Student: A methionine juts from a helix in the middle of this site, on a fungal carboxylic ester hydrolase.

The target is: MEVDYALSTYSADAARVYVVGTSSGAMMGNVLAAVYPDVFAAVSVYSGDAAGCMAVPDGTPPNPYDPCGLGRIVKTPQQWGDIVRGYNPGFAGPWPRMQIWHGTSDATVVYQNFIEELKEWSNVHAVSFAKNSTNTPQAGYTRMTYGDGTKLTGYSALGVGHTVPVHPAEALSFFTL

The starting minibinder is: PKVENGIFTNDRVIGNARLRVIAKGDRIILEMEASPKPPFEEDRKEAFKFLMESEKMYEEIRKSQ

Modelled complex:
Amino acid sequence: MEVDYALSTYSADAARVYVVGTSSGAMMGNVLAAVYPDVFAAVSVYSGDAAGCMAVPDGTPPNPYDPCGLGRIVKTPQQWGDIVRGYNPGFAGPWPRMQIWHGTSDATVVYQNFIEELKEWSNVHAVSFAKNSTNTPQAGYTRMTYGDGTKLTGYSALGVGHTVPVHPAEALSFFTL
Amino acid sequence: PKVENGIFTNDRVIGNARLRVIAKGDRIILEMEASPKPPFEEDRKEAFKFLMESEKMYEEIRKSQ
């Protein structure tokens, strides 16, 4: 009753729920978008990894050897997309729009994870790489546009480590598309 | 939770992650600040529950205006 009422009352605004996440929060942001795709309109994540990369039992202690963080888990776009679609068989969209950021020098969650996230979400959204925009939004950053840019964009931050500074203006602009 | 300058905020710590719901007008943003550890599946469910609880609180505030 209360959940149904809240969803019914809120339904006019449901397309206005967003996520911003960094590091493990980015990993969670990818997972939330994949598992609850009808809740979130768009997501902006920094230094994360692909949804479904570390499917381990609850309560598993942190592992110093982290194959996802180390970029050891490499899949095709189809394999990643099948993982995401498997969470909600029959969900037809619209999937959450995805904005993804990563530093090329990240030694904690290595840059390969950026590539894997882009594979995953480009397959889910059925969009292909379209273009790079160098020095966007600032020197050393390259914006990678997929399709028309409304569903998926990536930002590669040259020489930046694990802590990519958040870009609230870019996130809000992407959220309002 | 608090409301200042028309901005709703609600904060929670789940495991090693700090979560914040920020809402104004018709937008709701879940922010999740990193810990160095990967999230557990229980943390995902708790984060979603926190978002739903915060959304409910915010909706009550909006209705009262």

How do they meet?

Tutor: Every structure and outcome here is a computed prediction, untested by experiment. Binder I28, L30 and M32 pair backbone to backbone with the target strand from R16 to T22. That methionine, target M28, touches binder M32, P39 and R44, while binder F48 and L51 cover neighbouring hydrophobic surface. Each round modifies the best design so far, the template.

Student: Round one is P39A/K63R. Binder P39 rests against target M27 and M28, and K63 has no lasting contact. What happens?

Tutor: The predicted effect is positive, so this becomes the template. The binder shifts: A39 meets target M54, and binder E33 gains a backbone hydrogen bond to target T22. R63 stays free, so a loosened loop is the likelier cause, though neither substitution is isolated.

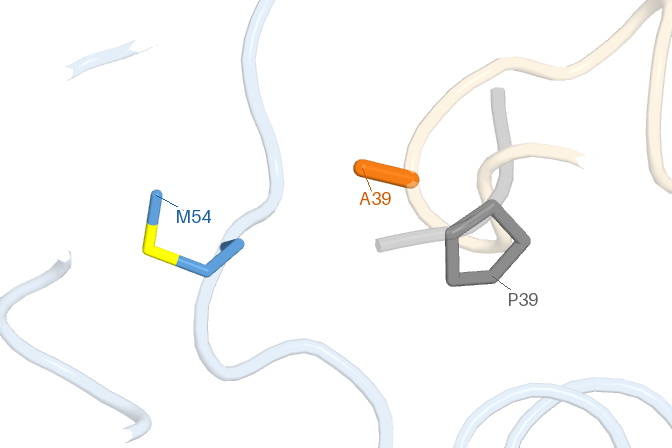
P39A near target M54, with the old binder laid onto the new pose, the old side chain gray, the new orange and the target blue. Dashes in these pictures mark polar contacts in a single prediction; only those that persist from model to model count as bonds in the text.

Student: What about F40N/E41S? Binder F40 touches target P57 and D58, and E41 has a backbone hydrogen bond to that aspartate.

Tutor: The predicted effect is neutral, and the template stays. N40 only grazes target M28, but S41 bonds to target D58 and binder R44 to target Y36. Gains may offset losses.

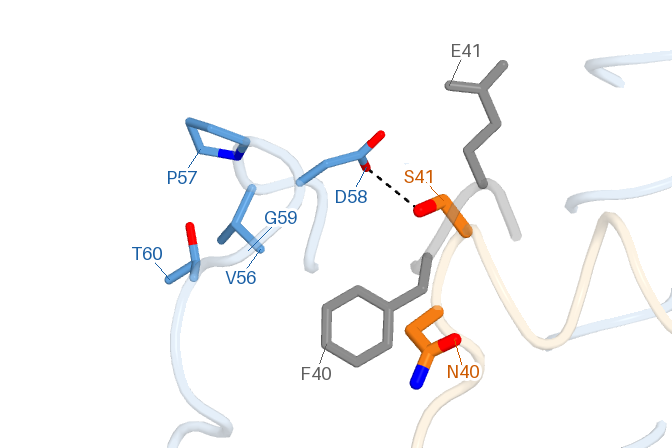
F40N/E41S beside the target stretch from V56 to T60.

Student: In R44H/F48Y, the arginine starts on target M28 and V31, the phenylalanine on target Y36 and V39. How does it fare?

Tutor: It comes out neutral in the prediction and is not kept. H44 touches target V31 and hydrogen bonds to Y36, while Y48 loses target V39, plausibly an even trade.

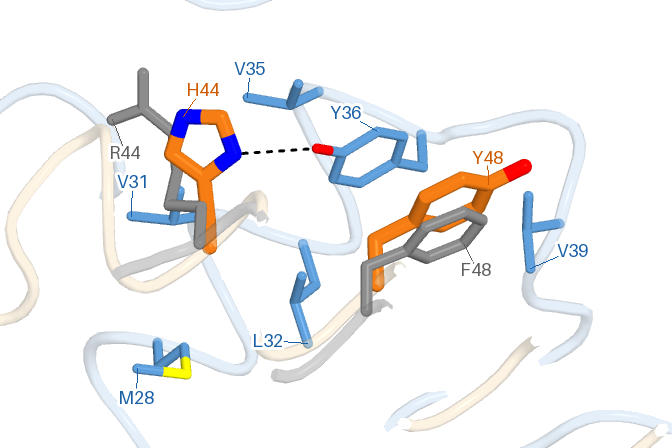
R44H/F48Y among target M28, V31, Y36 and V39.

Student: And A17I/S35D/F40T? Binder A17 has no stable partner, S35 bonds to target S24 and touches M28, and F40 lies on target P57 and D58.

Tutor: Here the predicted effect is negative. In a shifted pose, I17 reaches target S24, D35 keeps only its backbone hydrogen bond, and T40 disengages. Lost loop packing may be responsible.

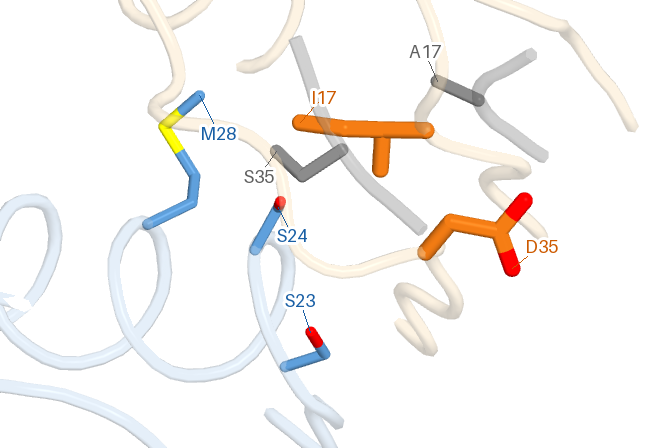
S35D and A17I near target S23, S24 and M28, with the old binder laid onto the new pose.

Student: I29Y/R44F replaces an isoleucine touching target Y18, V20 and F175, and the arginine on target M28 and V31. What follows?

Tutor: A negative predicted effect. Y29 exchanges target V20 for L172, and F44 leaves target M28 for V35 and Y36. The rings may displace the binder, whose loop loses contacts with target M27 and M28.

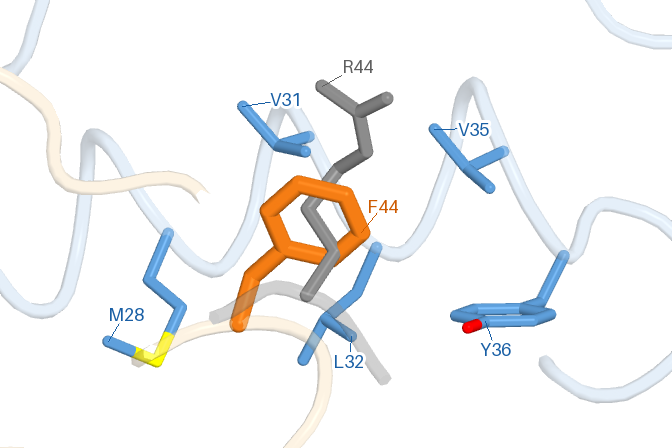
R44F beside target M28, V31, V35 and Y36.

Student: What of I28W/E42R/R44M? Binder I28 sits on target A15 and V17, E42 near the like-charged target D58, and R44 on target M28 and V31.

Tutor: The predicted effect is strongly negative. The like-charge pairing disappears, but W28 loses target A15, M44 loses target M28, and the pose moves. Tryptophan's bulk or the missing arginine could be at fault.

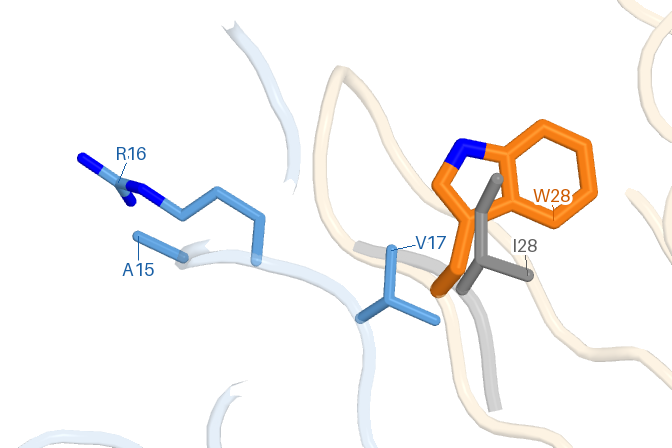
I28W against target A15, R16 and V17.

Student: S35D/F40T/F48L alters the serine on target S24 and M28, the phenylalanine on target P57 and D58, and the one on target Y36 and V39. The result?

Tutor: Strongly negative, by prediction. D35 and T40 shed their packing as the binder shifts, although L48 reaches target L7, L32, Y36 and F40. New helix contacts apparently cannot compensate for a disturbed loop.

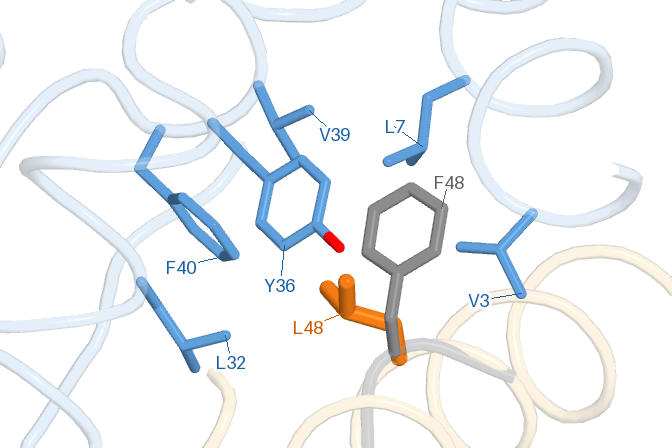
F48L amid target L7, L32, Y36, V39 and F40.

Student: How about L30Q/E31P/S35T? Binder L30 pairs with target Y18 and V20, E31 brushes target V20, and S35 meets target S24 and M28.

Tutor: The predicted effect is negative and large, and the binder cannot be placed reliably. Proline lacks a backbone amide hydrogen and glutamine is polar, so either might unsettle the pairing strand.

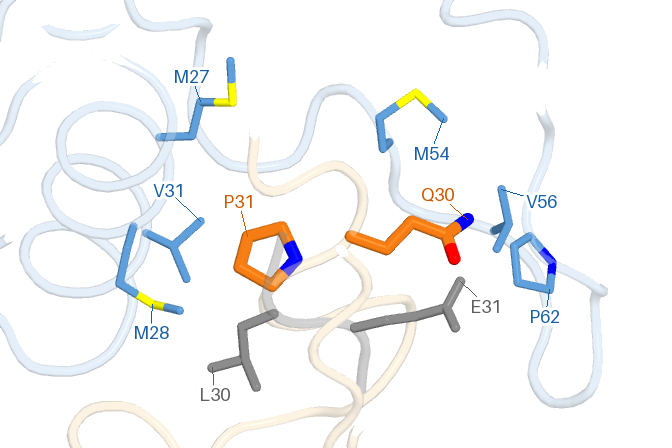
L30Q/E31P with target M27, M28, V31 and M54, the old binder laid onto the new pose.

Student: And S35N/F40L, where the serine touches target S24 and M28, and the phenylalanine target P57 and D58?

Tutor: That has a negative predicted effect. N35 retains the backbone bond to target S24 without the packing, and L40 only skims target M28. Position 35 may have room only for something small.

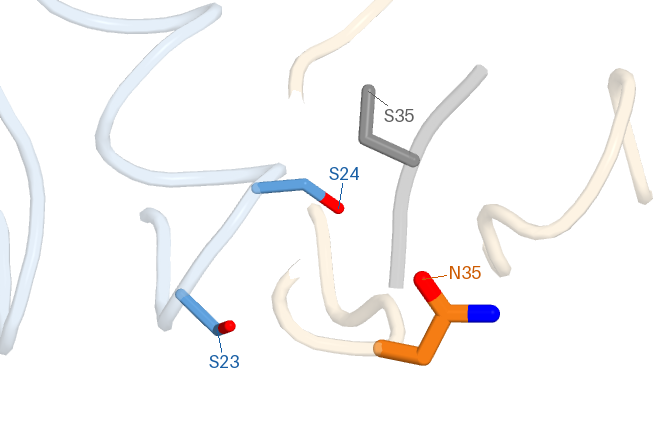
S35N beside target S23 and S24, with the old binder laid onto the new pose.

Student: L30R/R44L changes the leucine paired with target Y18 and V20, and the arginine on target M28 and V31. What comes of it?

Tutor: A strongly negative predicted effect, with no dependable pose from which to read contacts. Like glutamine, arginine at 30 probably puts a polar group in hydrophobic surroundings, though L44 may contribute.

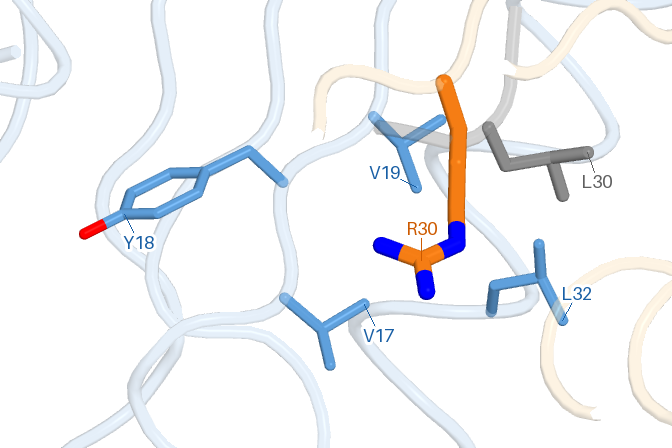
L30R near target V17, Y18, V19 and L32.

Student: What about M32N/E41Y/E42R? Binder M32 pairs with the target strand and nestles against target G25, M28 and L32. E41 bonds to target D58, with E42 nearby.

Tutor: The predicted effect is again strongly negative, and the binder's placement becomes uncertain. Short, polar asparagine probably cannot fill methionine's hydrophobic space, but the accompanying substitutions cloud the attribution.

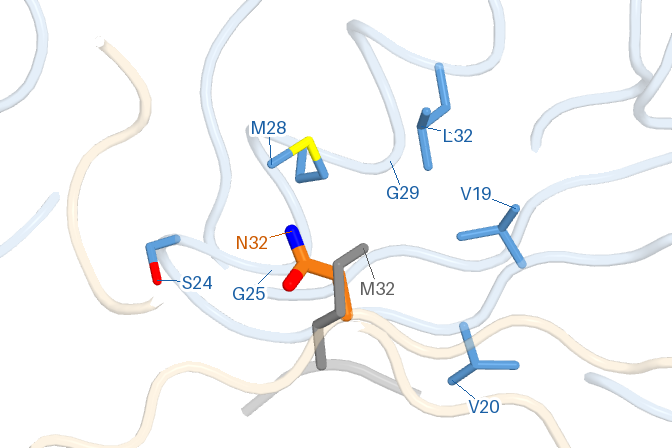
M32N among target V20, G25, M28 and L32.

Student: In E31D/F48N, the glutamate hardly reaches target V20, and the phenylalanine covers target Y36 and V39. How does that go?

Tutor: Its predicted effect is negative. D31 remains marginal, while N48 keeps only target Y36. Lost hydrophobic cover is one likely reason, and aspartate's poor fit to strands another.

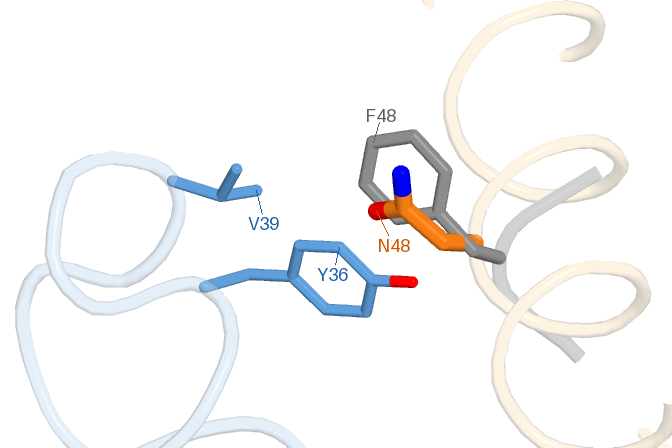
F48N beside target Y36 and V39.

Student: And S35D/R44M? Both old residues touch target M28, the serine also target S24 and the arginine target V31.

Tutor: The prediction shows a large negative effect. M44 holds target M28 and V31 and adds L32, but D35 loses its packing, and binder P38 leaves target M27 and M28 as the pose shifts. Suspicion again falls on enlarging position 35.

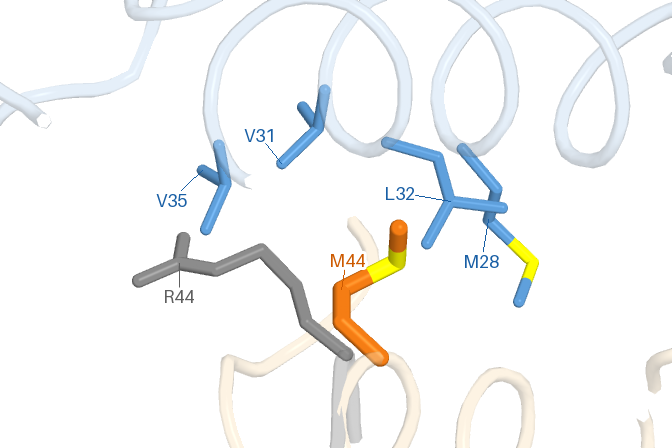
R44M against target M28, V31, L32 and V35.

Student: What does D26M/I28Y/K45H do? Binder D26 pairs with target R16, I28 touches target A15 and V17, and K45 grazes target Y36.

Tutor: The predicted effect is strongly negative. Backbone pairing survives, M26 adds target A14 and A15, and Y28 and H45 keep their predecessors' contacts. However, binder I29 loses target Y18, V20 and F175. As with tryptophan, a ring at 28 may disturb its neighbour.

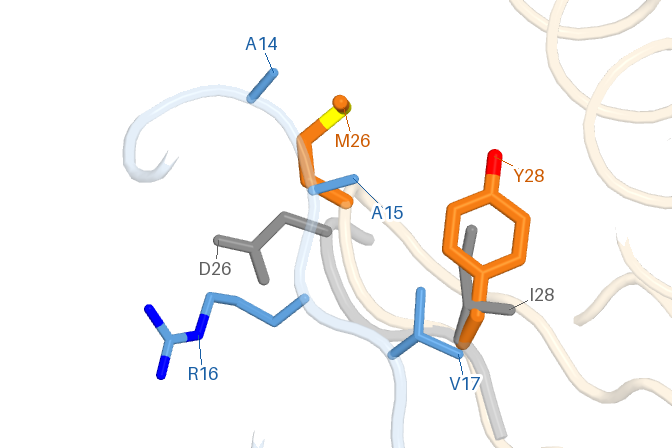
I28Y and D26M along target A14, A15, R16 and V17.

Student: R27E/L51Y replaces an arginine on target Y18 and a leucine on target V17 and F40. What is the outcome?

Tutor: The predicted effect is neutral, leaving the template as it is. E27 still touches target Y18, suggesting charge matters little there, and Y51 trades target F40 for V39.

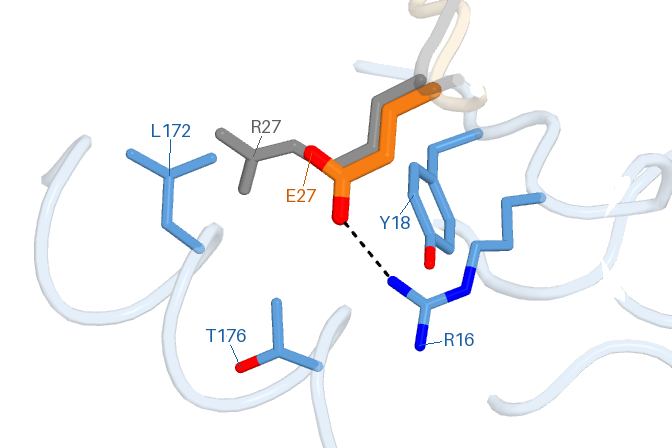
R27E near target R16, Y18, L172 and T176.

Student: And A34G/A39P? Binder A34 lightly touches target T22, S24 and G25, and A39 rests on target M54.

Tutor: The predicted effect is positive, and both enter the template. In a shifted pose, G34 pairs with the backbone of target T22, P39 covers target S24, M27 and M28, and binder S35 gains backbone bonds to target S23 and S24. Since removing this proline accompanied an earlier gain, its value may depend on glycine letting the loop turn closer.

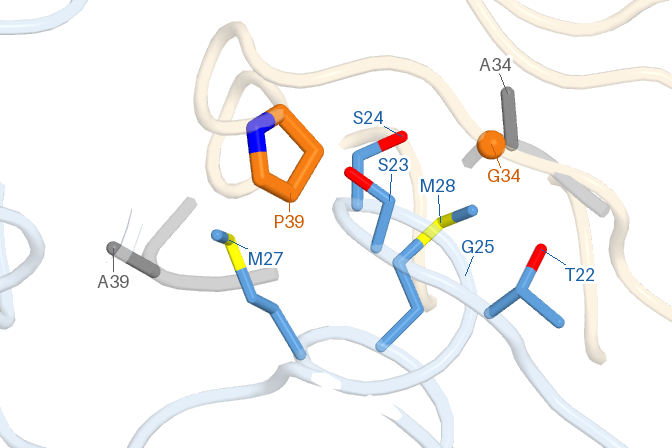
A34G/A39P near target T22, S24, M27 and M28, with the old binder laid onto the new pose.

Student: What about A17I/F40T/E55K? Binder A17 now brushes target S24 and M28, F40 lies on target T60, P61 and P62, and E55 on target Y10.

Tutor: A positive predicted effect makes this the template. I17 fits against target S24, G25 and M28, K55 meets target V17, and T40 is free. Binder R44 gains target M28 and a hydrogen bond to Y36. Isoleucine plausibly fills a gap. The earlier setback with A17I/F40T may therefore reflect S35D, though the template also differs.

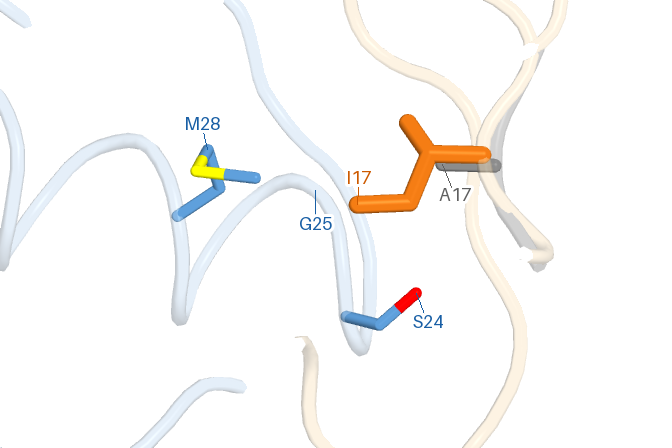
A17I against target S24, G25 and M28.

Student: In R27Y/E33R/D43P, the arginine lies on target Y18, while the glutamate and aspartate just reach target T22 and M28, respectively. What happens?

Tutor: The predicted effect is negative. Y27 adds target L177, and R33 and P43 stay peripheral, so their contacts do not explain it. Binder D26 loses backbone pairing with target R16, and proline might strain the binder's helix.

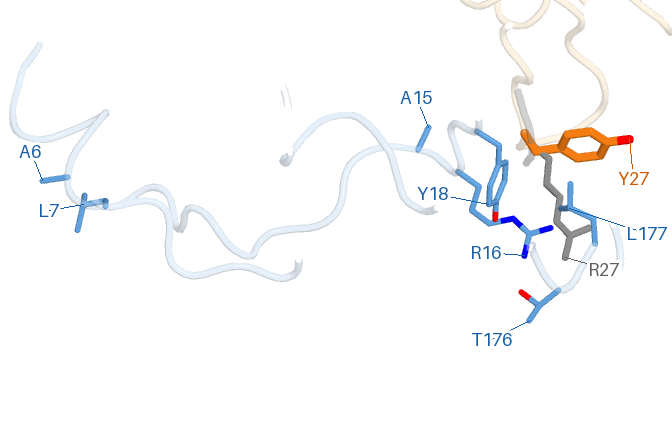
R27Y near target R16, Y18 and L177.

Student: Which design is best overall?

Tutor: The one carrying A17I/A34G/F40T/E55K/K63R relative to the start. Its predicted effect is strongly positive, and its interface is modelled with confidence.

Its sequence is: PKVENGIFTNDRVIGNIRLRVIAKGDRIILEMEGSPKPPTEEDRKEAFKFLMESKKMYEEIRRSQ

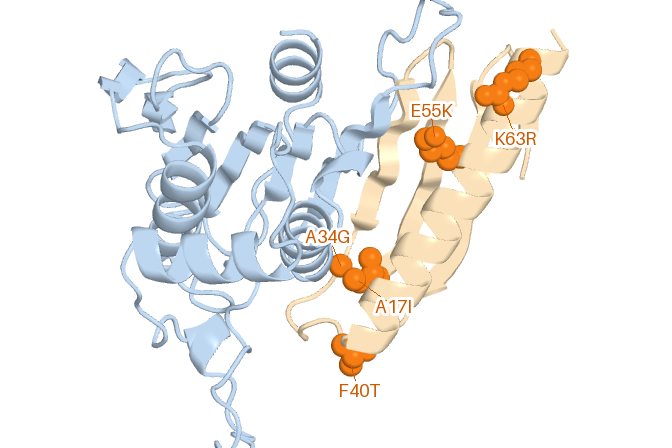
The whole final complex, with the target pale blue, the binder pale orange and side chains that differ from the start as orange spheres.

Student: So what does this target want from a binder?

Tutor: The predictions favor a binder strand paired along target R16 to T22, with isoleucine at 28, leucine at 30 and methionine at 32. They favor small residues next, G34 and S35, continuing the backbone bonds through target S24. Around target M28 they favor packing from binder I17, P39 and R44, whose polar tip can also bond to target Y36. Binder F48 and L51 provide hydrophobic cover farther along.

Binder position 27 seems to tolerate a charge reversal, and 40 need not be aromatic. Because substitutions come in groups, individual preferences remain inferences, but the predictions weigh against large rings at 28, polar residues at 30, 32 or 48, proline within the strand, purely hydrophobic replacements at 44, and anything larger than serine at 35.